This site asks one binder to handle three kinds of chemistry: an acidic loop, a lysine-rich loop, and β-strands that offer hydrophobic side chains and backbone hydrogen-bonding groups. Burying any of the polar groups costs hydration, which the binder has to repay with well-placed partners. The target is an LSM domain-containing protein from Ligilactobacillus hayakitensis, and the binder is an antibody Fv. Every structure and every claim about binding here comes from computational prediction, not measurement.

Target sequence: MELERYLKNNLIRITFTDGEMLIGRPSDFMQECDDEDGANLVVIPTEGKLKGKYVCCFEHEVVNVEVIE

Starting Fv: VH: QVQLLESGGKLVKPGGSLRLSCAASGFTLTYYMMIWIRQAPGKGLEWISYILFNNGNIIYADSLMGRFTISRDNAKNSLYLQMNSLRTEDTAVYYCARDGIFKYRSVRLIPGIEHWGQGTLVTVSS VL: DIVMTQSPLSLPVTPGEPASISCRSSQSLEDPDTEEDLEWYLQKPGQSPQLLIYLVSNRASGVPDRFSGSGSGTDFTLKISRVEAEDAGVYYCMQWLGGLYTFGGGTKVEIK

Modelled complex:
């Protein structure tokens, strides 16, 4: 799923291929990564175990994005 | 093969300026948090600054009082530290380092500073 | 600012014996919604630091099973179940919280 367009949004909900969800603030987008995972959106979660961390959300692992703000 | 190689450390008088370089190889510098850390002789580790990912957001340790500037040259895959108004307490080995990345999948979370350069010695003395 | 205080400052250990290193934060790292981002590093004589433990208790790649980390809140511990000669060096705890890195003052482990 293409993720770059969500970089300008304030708050999003991401659903991953394993059914897990993450709610956070987009921070950066990287066209690729060195270790084969590829293009990703860097998100700062607002809740959950990864709250406040820089988290790489890889395009091949995302099935849905819902814009909250 | 990830490598970080610092250079530019030398003897400088108080009030002087010096620019340190860090050549990165085996990875793309803009995909990671890149960090400067120093260690005064016989002392512990002290974080200086980092620069983030593609957008290049920069954070500094408060103790530096605006005397140091981190930068990078993406075409040269290199990190820099510009040091101004040097003091004797800035005498240290300066390390370039790369932090890990948090991947969403927990089994592949590898946070932490796994890759360090060998360091370059800056001596500030009259 | 967060201050990370390590104890002891120096730890002489006989090979084959256990070792325990304490790290205390001036501010709680625990958050009900987050995992604590506490790391341990070893700097062997004449070398750059190397990562041992991340997120309190996870061993970095290639780190032997004799190293373990534990703790929460303000108090964290690194344990070496049986010290070997190659474990000599200075151990640092480090936290990343609020976008800032803070290192402990270090614990020197000496093999006797």
């Amino acid at each position: 799923m293409e993720l770059e367009r969500y970089l300008k949004n304030n708050l999003i909900r991401i659903t991953f291929t394993d059914g897990e969800m993450l709610i956070g603030r987009p921070s950066d987008f990287m066209q690729e990564c060195d270790d084969e995972d590829g293009a990703n959106l860097v998100v700062i979660p607002t809740e959950g175990k990864l709250k406040g961390k820089y988290v790489c959300c890889f395009e091949h692992e995302v099935v849905n994005v819902e814009v909250i703000e | 093969q990830v490598q970080l190689l610092e250079s530019g450390g030398k003897l400088v008088k108080p009030g002087g300026s010096l620019r340190l370089s860090c050549a990165a190889s085996g990875f793309t510098l803009t995909y990671y948090m890149m960090i400067w850390i120093r260690q005064a002789p016989g002392k512990g580790l002290e974080w200086i600054s980092y620069i983030l990912f593609n957008n290049g957001n920069i954070i500094y340790a408060d103790s530096l009082m605006g005397r140091f500037t981190i930068s990078r040259d993406n075409a040269k895959n290199s990190l820099y530290l510009q040091m101004n108004s040097l003091r004797t307490e800035d005498t240290a080995v300066y390390y370039c380092a790369r932090d890990g990345i948090f991947k969403y999948r927990s089994v592949r979370l590898i946070p932490g500073i796994e890759h360090w350069g060998q360091g370059t010695l800056v001596t500030v003395s009259s | 600012d967060i201050v990370m205080t390590q104890s002891p400052l120096s730890l002489p250990v006989t090979p084959g014996e256990p070792a325990s290193i304490s790290c205390r934060s001036s501010q709680s790292l625990e958050d009900p919604d987050t995992e604590e981002d506490l790391e341990w590093y070893l700097q062997k004589p004449g070398q750059s630091p190397q990562l041992l433990i991340y997120l309190v208790s996870n061993r970095a790649s290639g780190v032997p099973d004799r190293f373990s980390g534990s703790g929460s809140g303000t108090d964290f511990t690194l344990k070496i179940s049986r010290v070997e000669a190659e474990d000599a060096g200075v151990y640092y705890c480090m936290q990343w919280l609020g976008g800032l890195y803070t290192f402990g003052g270090g614990t020197k482990v000496e093999i006797k």

Numbering runs sequentially along each chain rather than following an antibody scheme. Binder residues carry a VH or VL label, and unlabelled residues belong to the target. At the outset, CDR-H1 meets the acidic loop around Asp34, CDR-H2 covers Asp28, Met30 and Tyr54, CDR-H3 pairs with the backbone of Cys56, and CDR-L1 faces the loop bearing Lys49, Lys51 and Lys53. Each mutant is compared with the parent sequence, meaning the best design up to that point.

VH R105S+L109V is predicted to bind more tightly than the starting Fv. In CDR-H3, VH Arg105 lies against Glu61 and forms a salt bridge with it, whereas the serine only grazes that residue. VH Val109 gives up the leucine's marginal contact with Leu50, and VH Tyr104 loses its packing on Leu22. These losses don't explain the gain, though they suggest the salt bridge is dispensable. Both mutations enter the parent sequence.

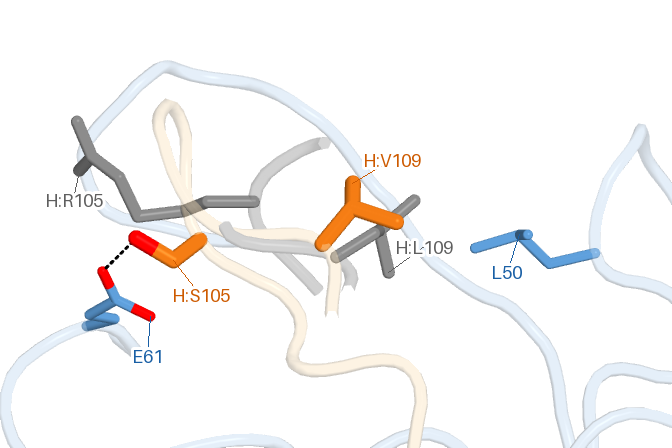
VH R105S+L109V near Leu50 and Glu61, with old side chains in gray, new ones in orange and target residues in blue. Here and below, any dashes link polar atoms that lie close in one sampled model; only those that persist from model to model count as bonds in the text.

VH Y31V+F53I+N55S is predicted to bind far more weakly, and no reliable complex emerges. In the parent sequence, VH Tyr31 lies across Met30, Glu32, Cys33 and Asp34, while VH Phe53 sits against Asp28, Met30, Val42 and Tyr54. VH Asn55 hydrogen-bonds to Asp28 and the Ser27 backbone. Shorter, branched side chains probably cannot cover what the two rings do, but the three effects can't be separated.

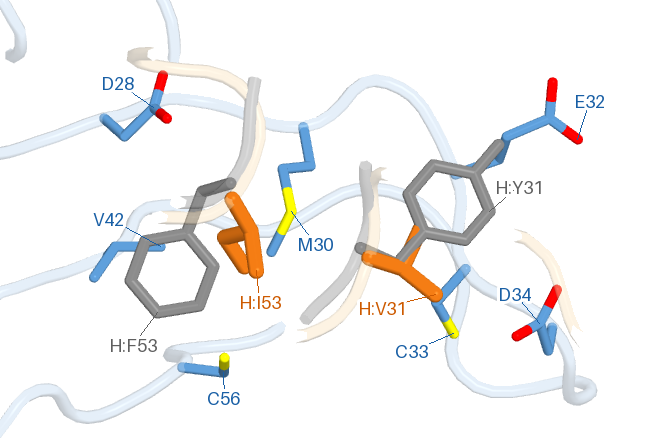
VH F53I and Y31V, overlaid on the parent's pose, near Asp28, Met30, Val42 and Glu32 to Asp34.

With VH F53S alone, predicted binding is also much weaker, and the Fv finds no dependable placement. This isolates the CDR-H2 phenylalanine. Serine is too small and polar to cover Met30, Val42 and Tyr54, so the likely cause is the loss of a central hydrophobic contact.

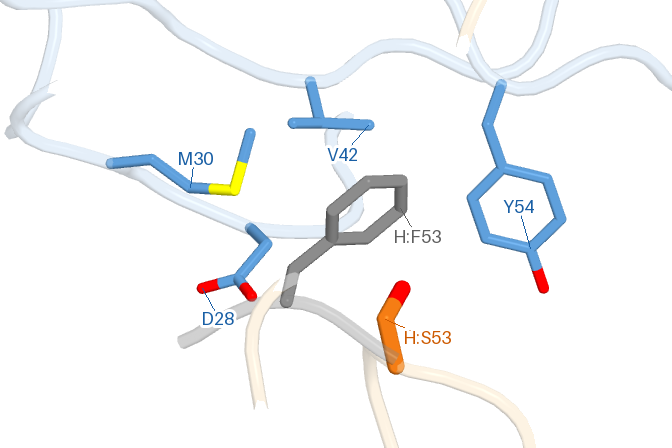
VH F53S beside Asp28, Met30, Val42 and Tyr54.

VH L52I+F53G+N54R is predicted to bind far more weakly, with its position on the target uncertain. The mutations alter three neighbours: VH Leu52, which rests on Tyr54, the VH Phe53 ring, and VH Asn54, which hydrogen-bonds to Asp28 and the Phe29 backbone. Given the serine result, deleting the ring could be enough to account for this.

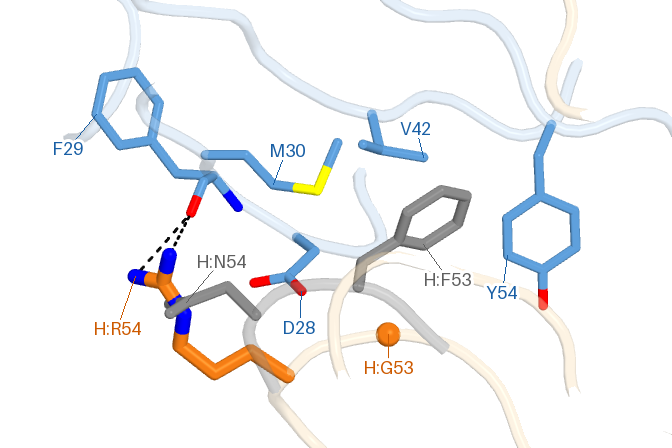
VH N54R and F53G with Asp28, Phe29, Met30, Val42 and Tyr54.

VH N54R+VL E35D is predicted to bind more weakly. The arginine keeps the main-chain hydrogen bond to Asp28 but loses the asparagine's bond to the Phe29 backbone. In CDR-L1, VL Glu35 packs against Lys49 and pairs with its backbone, while the shorter aspartate hardly reaches it. VL Asp33 picks up that backbone bond and a salt bridge to Lys51, and VL Thr34 settles against Lys49, but these gains apparently fall short. Either mutation could be responsible.

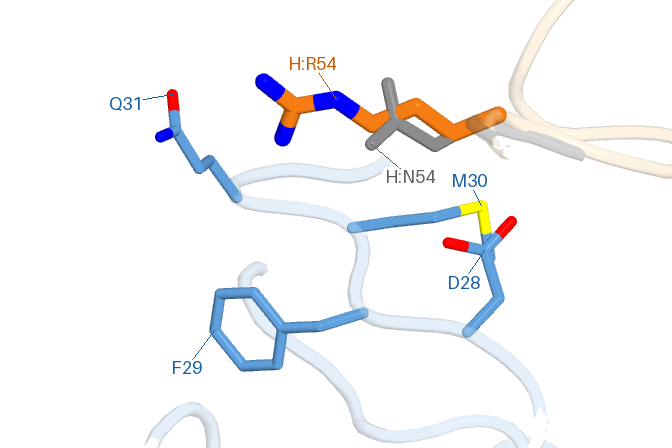
VH N54R next to target residues Asp28 through Gln31.

For VH F27V+Y104H, the prediction is weaker binding. VH Phe27 in CDR-H1 only brushes Asp34, and valine makes no lasting contact. VH Tyr104 in CDR-H3 lies on Phe16 and Glu20 and makes a backbone-to-backbone hydrogen bond with Cys56. Histidine keeps the packing and adds a hydrogen bond to Asp18, but the Cys56 bond disappears. That loss may outweigh the gains, which include new VL contacts with Lys49 and Lys53, although the valine could also disturb its own loop.

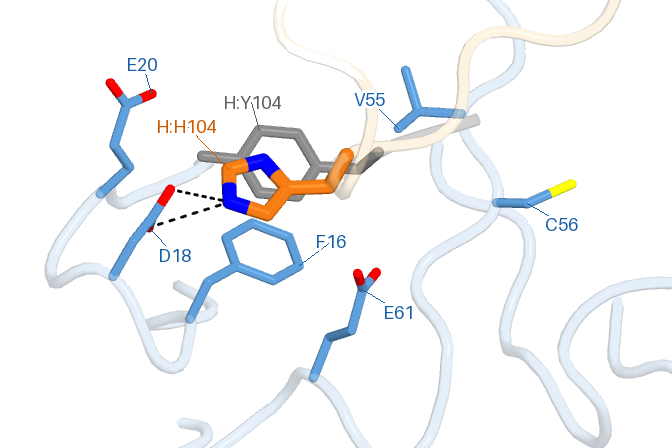
VH Y104H among Phe16, Asp18, Glu20, Val55, Cys56 and Glu61.

VH F27H+Y31V is predicted to bind much more weakly, leaving no trustworthy pose to inspect. VH Phe27 contributes little direct contact, whereas VH Tyr31 spreads over Met30 and the acidic loop. Both mutants containing VH Y31V fare this way, which points toward a need for the ring without isolating it.

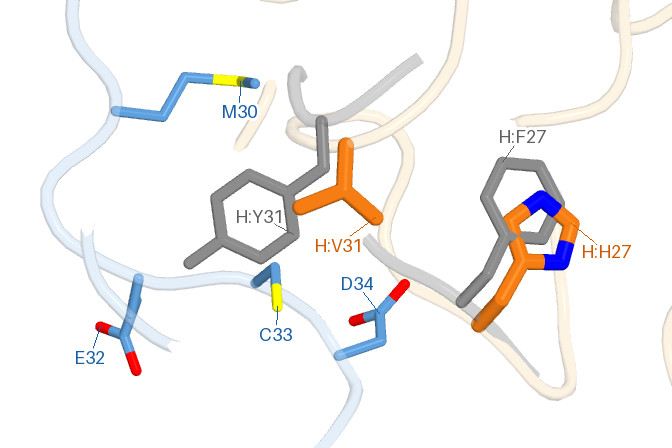
VH Y31V+F27H, superimposed on the parent's pose, beside Met30, Glu32, Cys33 and Asp34.

VH F53Y+R108S+VL D31M is predicted to bind far more weakly, and the model cannot place it with confidence. It adds a hydroxyl to the ring at the Met30 and Val42 patch. It also removes the charges behind two salt bridges, VH Arg108 to the target's Asp37 and VL Asp31 to Lys51. A poorly accommodated hydroxyl and lost charge pairing are both plausible causes, so tyrosine itself is not ruled out.

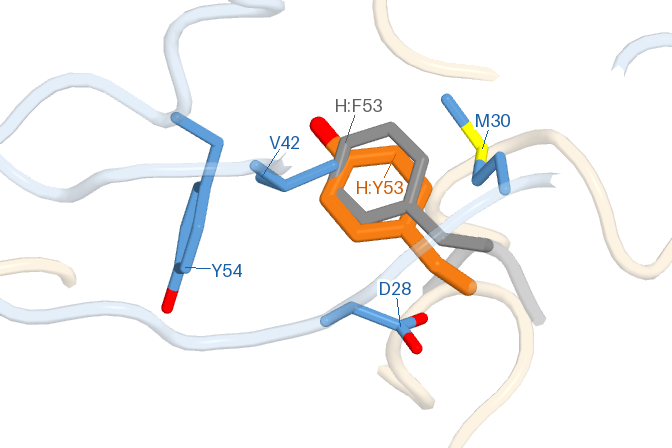
VH F53Y with Asp28, Met30, Val42 and Tyr54.

Predicted binding is much weaker for VL T34N+D37K, whose docking is likewise unresolved. Both original CDR-L1 residues make only light contact, VL Thr34 with Gly48, Lys49 and Lys51, and VL Asp37 with Lys53. Reversing a charge beside three target lysines could cause repulsion well beyond those contacts, though the asparagine may contribute too.

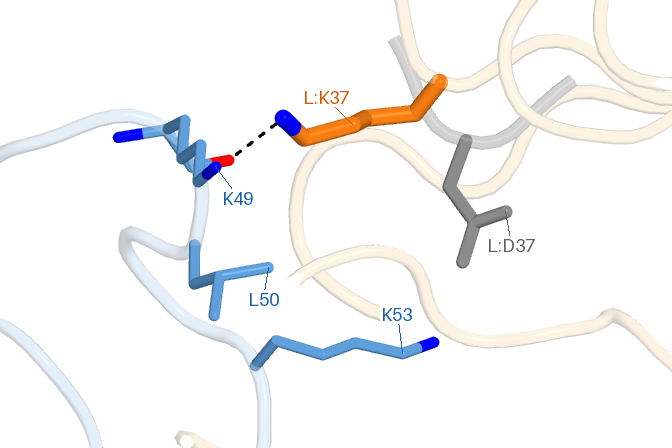
VL D37K near Lys49, Leu50 and Lys53.

VH Y104I+VL D33E is predicted to bind more weakly. Isoleucine still touches Phe16 and Glu20 and adds Val55, but like histidine it loses the backbone bond to Cys56. VL Glu33 skims Gly48 and Lys49 just as the aspartate does. The shared loss suggests that tyrosine helps hold the CDR-H3 main chain in position, although neither replacement is tested alone.

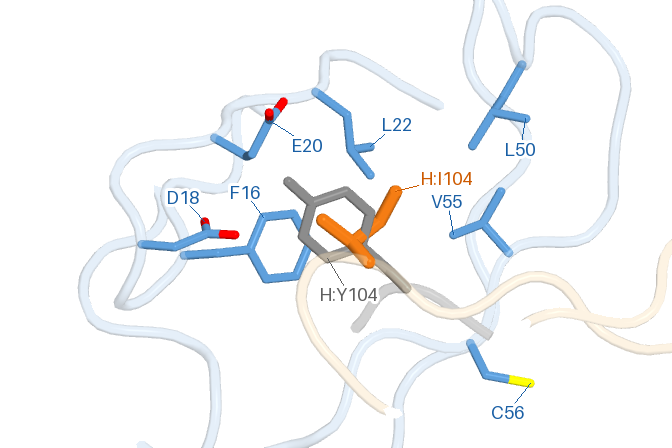
VH Y104I surrounded by target residues including Phe16, Glu20, Val55 and Cys56.

VL E35L is predicted to bind more tightly. Leucine preserves both the packing and the backbone pairing with Lys49, and its main chain gains a hydrogen bond to Lys53. Nearby, VL Asp37 now forms a salt bridge with Lys53. A lysine has a long hydrocarbon stem, and leucine can plausibly lie along it without the cost of desolvating a carboxylate. Reach may matter more than charge here, which also fits the poorer contact made by aspartate. The leucine joins the parent sequence.

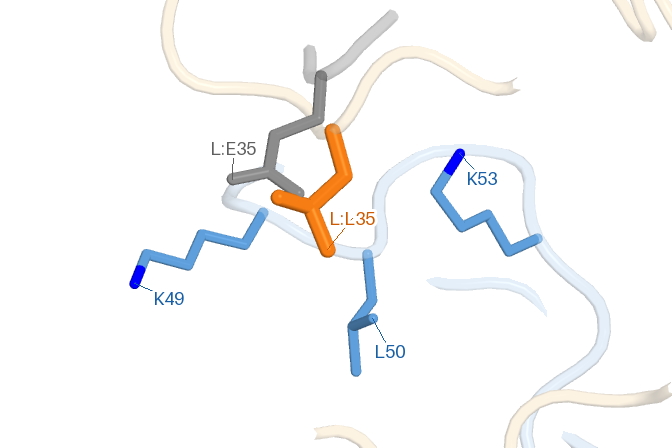
VL E35L beside Lys49, Leu50 and Lys53.

VH Y31F is predicted to bind about as tightly as the parent sequence. Phenylalanine loses the Met30 contact but still covers Glu32, Cys33 and Asp34. The hydroxyl therefore seems optional, and the valine mutants suggest that the ring is what counts. The tyrosine stays.

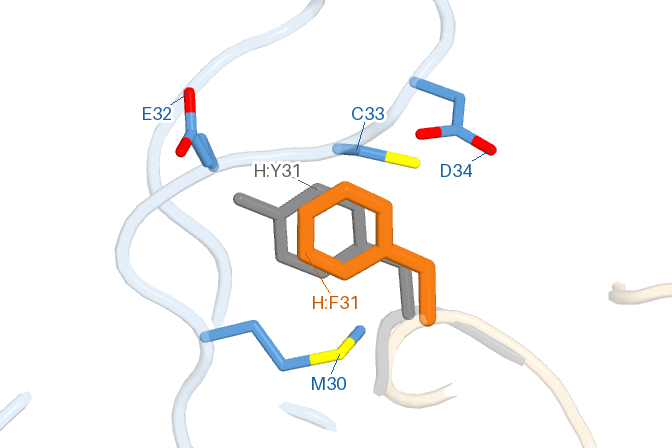
VH Y31F against Met30, Glu32, Cys33 and Asp34.

VH Y50T+S105K+V107I is predicted to bind more tightly. VH Ser105 only skirts Phe58 and Glu61, but lysine packs against Phe16, Asp18 and Glu61 and forms a salt bridge with Asp18. VH Thr50 in CDR-H2 and VH Ile107 in CDR-H3 lose faint contacts with Tyr54 and Leu50, respectively. The lysine offers the most visible explanation, though it is not isolated. Since the original arginine pairs with Glu61 instead, the placement of the charge may matter more than its mere presence. All three mutations are carried forward.

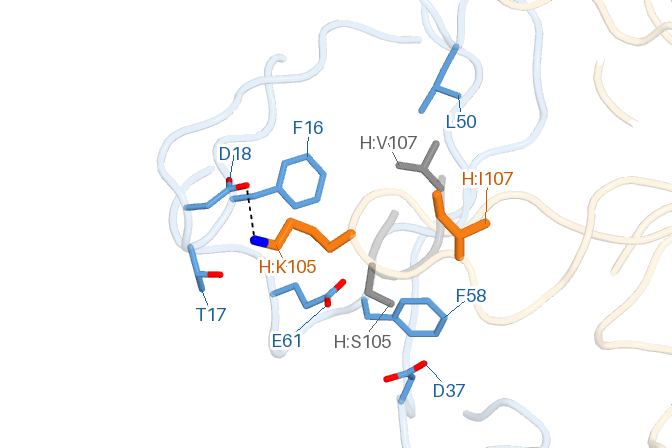
VH S105K+V107I with target residues including Phe16, Asp18, Leu50 and Glu61.

Reverting one of them with VH I107V leaves predicted binding essentially unchanged. Neither side chain holds a steady contact with the target. The preceding gain thus probably comes from VH Lys105, VH Thr50 or both. The parent sequence keeps its isoleucine.

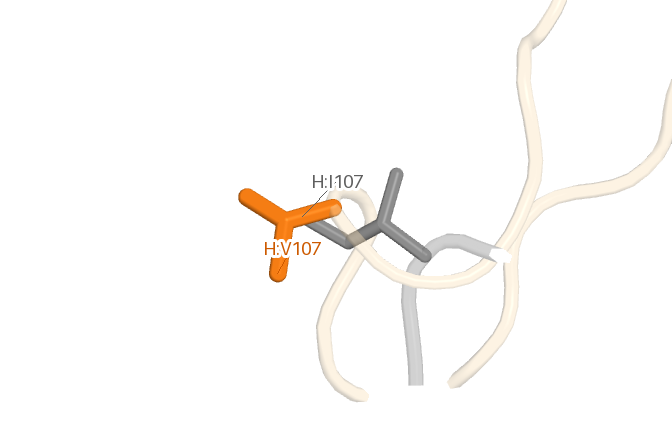
VH I107V, with no target residue close enough to be drawn.

VH N55S+K105G+VL W96E is predicted to bind more weakly. VH Ser55 hydrogen-bonds to Asp28 but loses the Ser27 backbone, and VH Gly105 gives up the lysine's packing and its Asp18 salt bridge. In CDR-L3, the VL Trp96 ring covers Gly52, Lys53 and Tyr54, and glutamate trades this for a salt bridge and a main-chain hydrogen bond to Lys53. VL Asp37 and VL Leu97 gain some packing, while VH Thr28 loses a hydrogen bond to Asp34 and VL Leu35 loses its bond to Lys53. One new charge pair seems unable to repay so many losses.

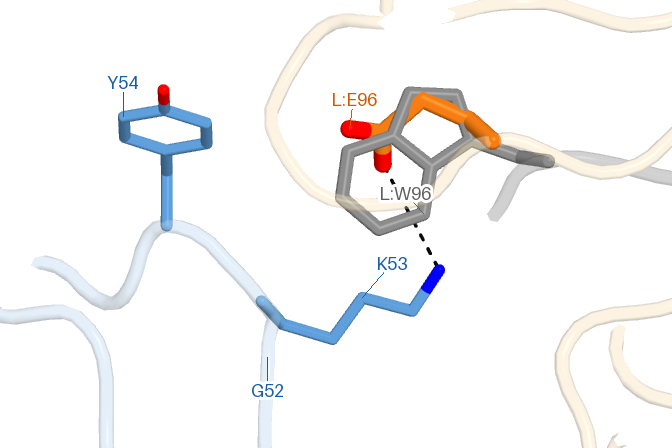
VL W96E next to Gly52, Lys53 and Tyr54.

VH I101L+S106P+I107V is predicted to bind about as well as the parent sequence. In CDR-H3, VH Leu101 loosens the isoleucine's contact with Cys56, VH Pro106 stays clear of the target like the serine it replaces, and VH Val107 now reaches Leu50. The small changes may cancel, or each may matter little. None is kept.

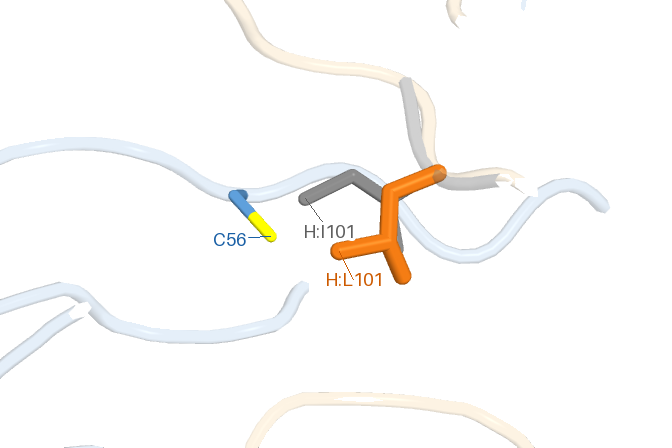
VH I101L beside Cys56.

The best design overall carries VH Y50T+R105K+V107I+L109V and VL E35L. It is predicted to bind far more tightly than the starting Fv, with a confidently modelled interface.

Final Fv: VH: QVQLLESGGKLVKPGGSLRLSCAASGFTLTYYMMIWIRQAPGKGLEWISTILFNNGNIIYADSLMGRFTISRDNAKNSLYLQMNSLRTEDTAVYYCARDGIFKYKSIRVIPGIEHWGQGTLVTVSS VL: DIVMTQSPLSLPVTPGEPASISCRSSQSLEDPDTLEDLEWYLQKPGQSPQLLIYLVSNRASGVPDRFSGSGSGTDFTLKISRVEAEDAGVYYCMQWLGGLYTFGGGTKVEIK

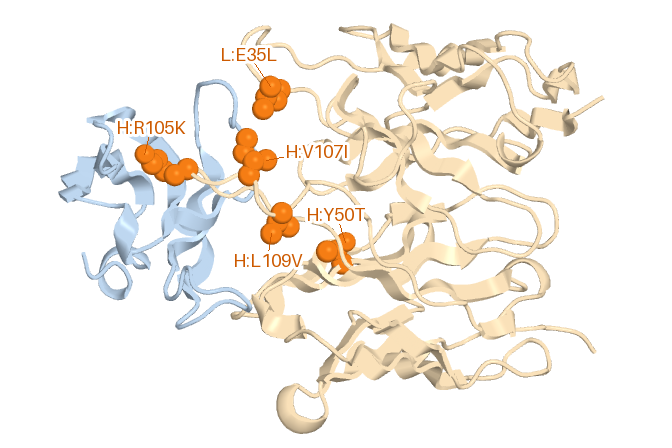
The final complex, with the target in pale blue, the binder in pale orange and the side chains that differ from the start as orange spheres.

The predictions favor an interface built on aromatic rings. The clearest case is VH Phe53 over Met30, Val42 and Tyr54. VH position 31 takes tyrosine or phenylalanine against the acidic loop, and VH Tyr104 accompanies the backbone pairing with Cys56. On less direct evidence, it is worth keeping VL Trp96 over Gly52 to Tyr54, and VH Asn54 and Asn55 for their hydrogen bonds along Ser27 to Phe29.

Around that core, the models favor a lysine at VH 105 that reaches Asp18, a leucine at VL 35 along Lys49, and an aspartate at VL 37 facing Lys53. VH Lys103 and Arg108 supply partners for the target's Asp35 and Asp37, while VH positions 101, 106 and 107 appear to tolerate the substitutions tried. The changes to avoid are shrinking the rings, putting positive charge beside the lysine loop, and giving up packing or backbone hydrogen bonds for a single new polar contact.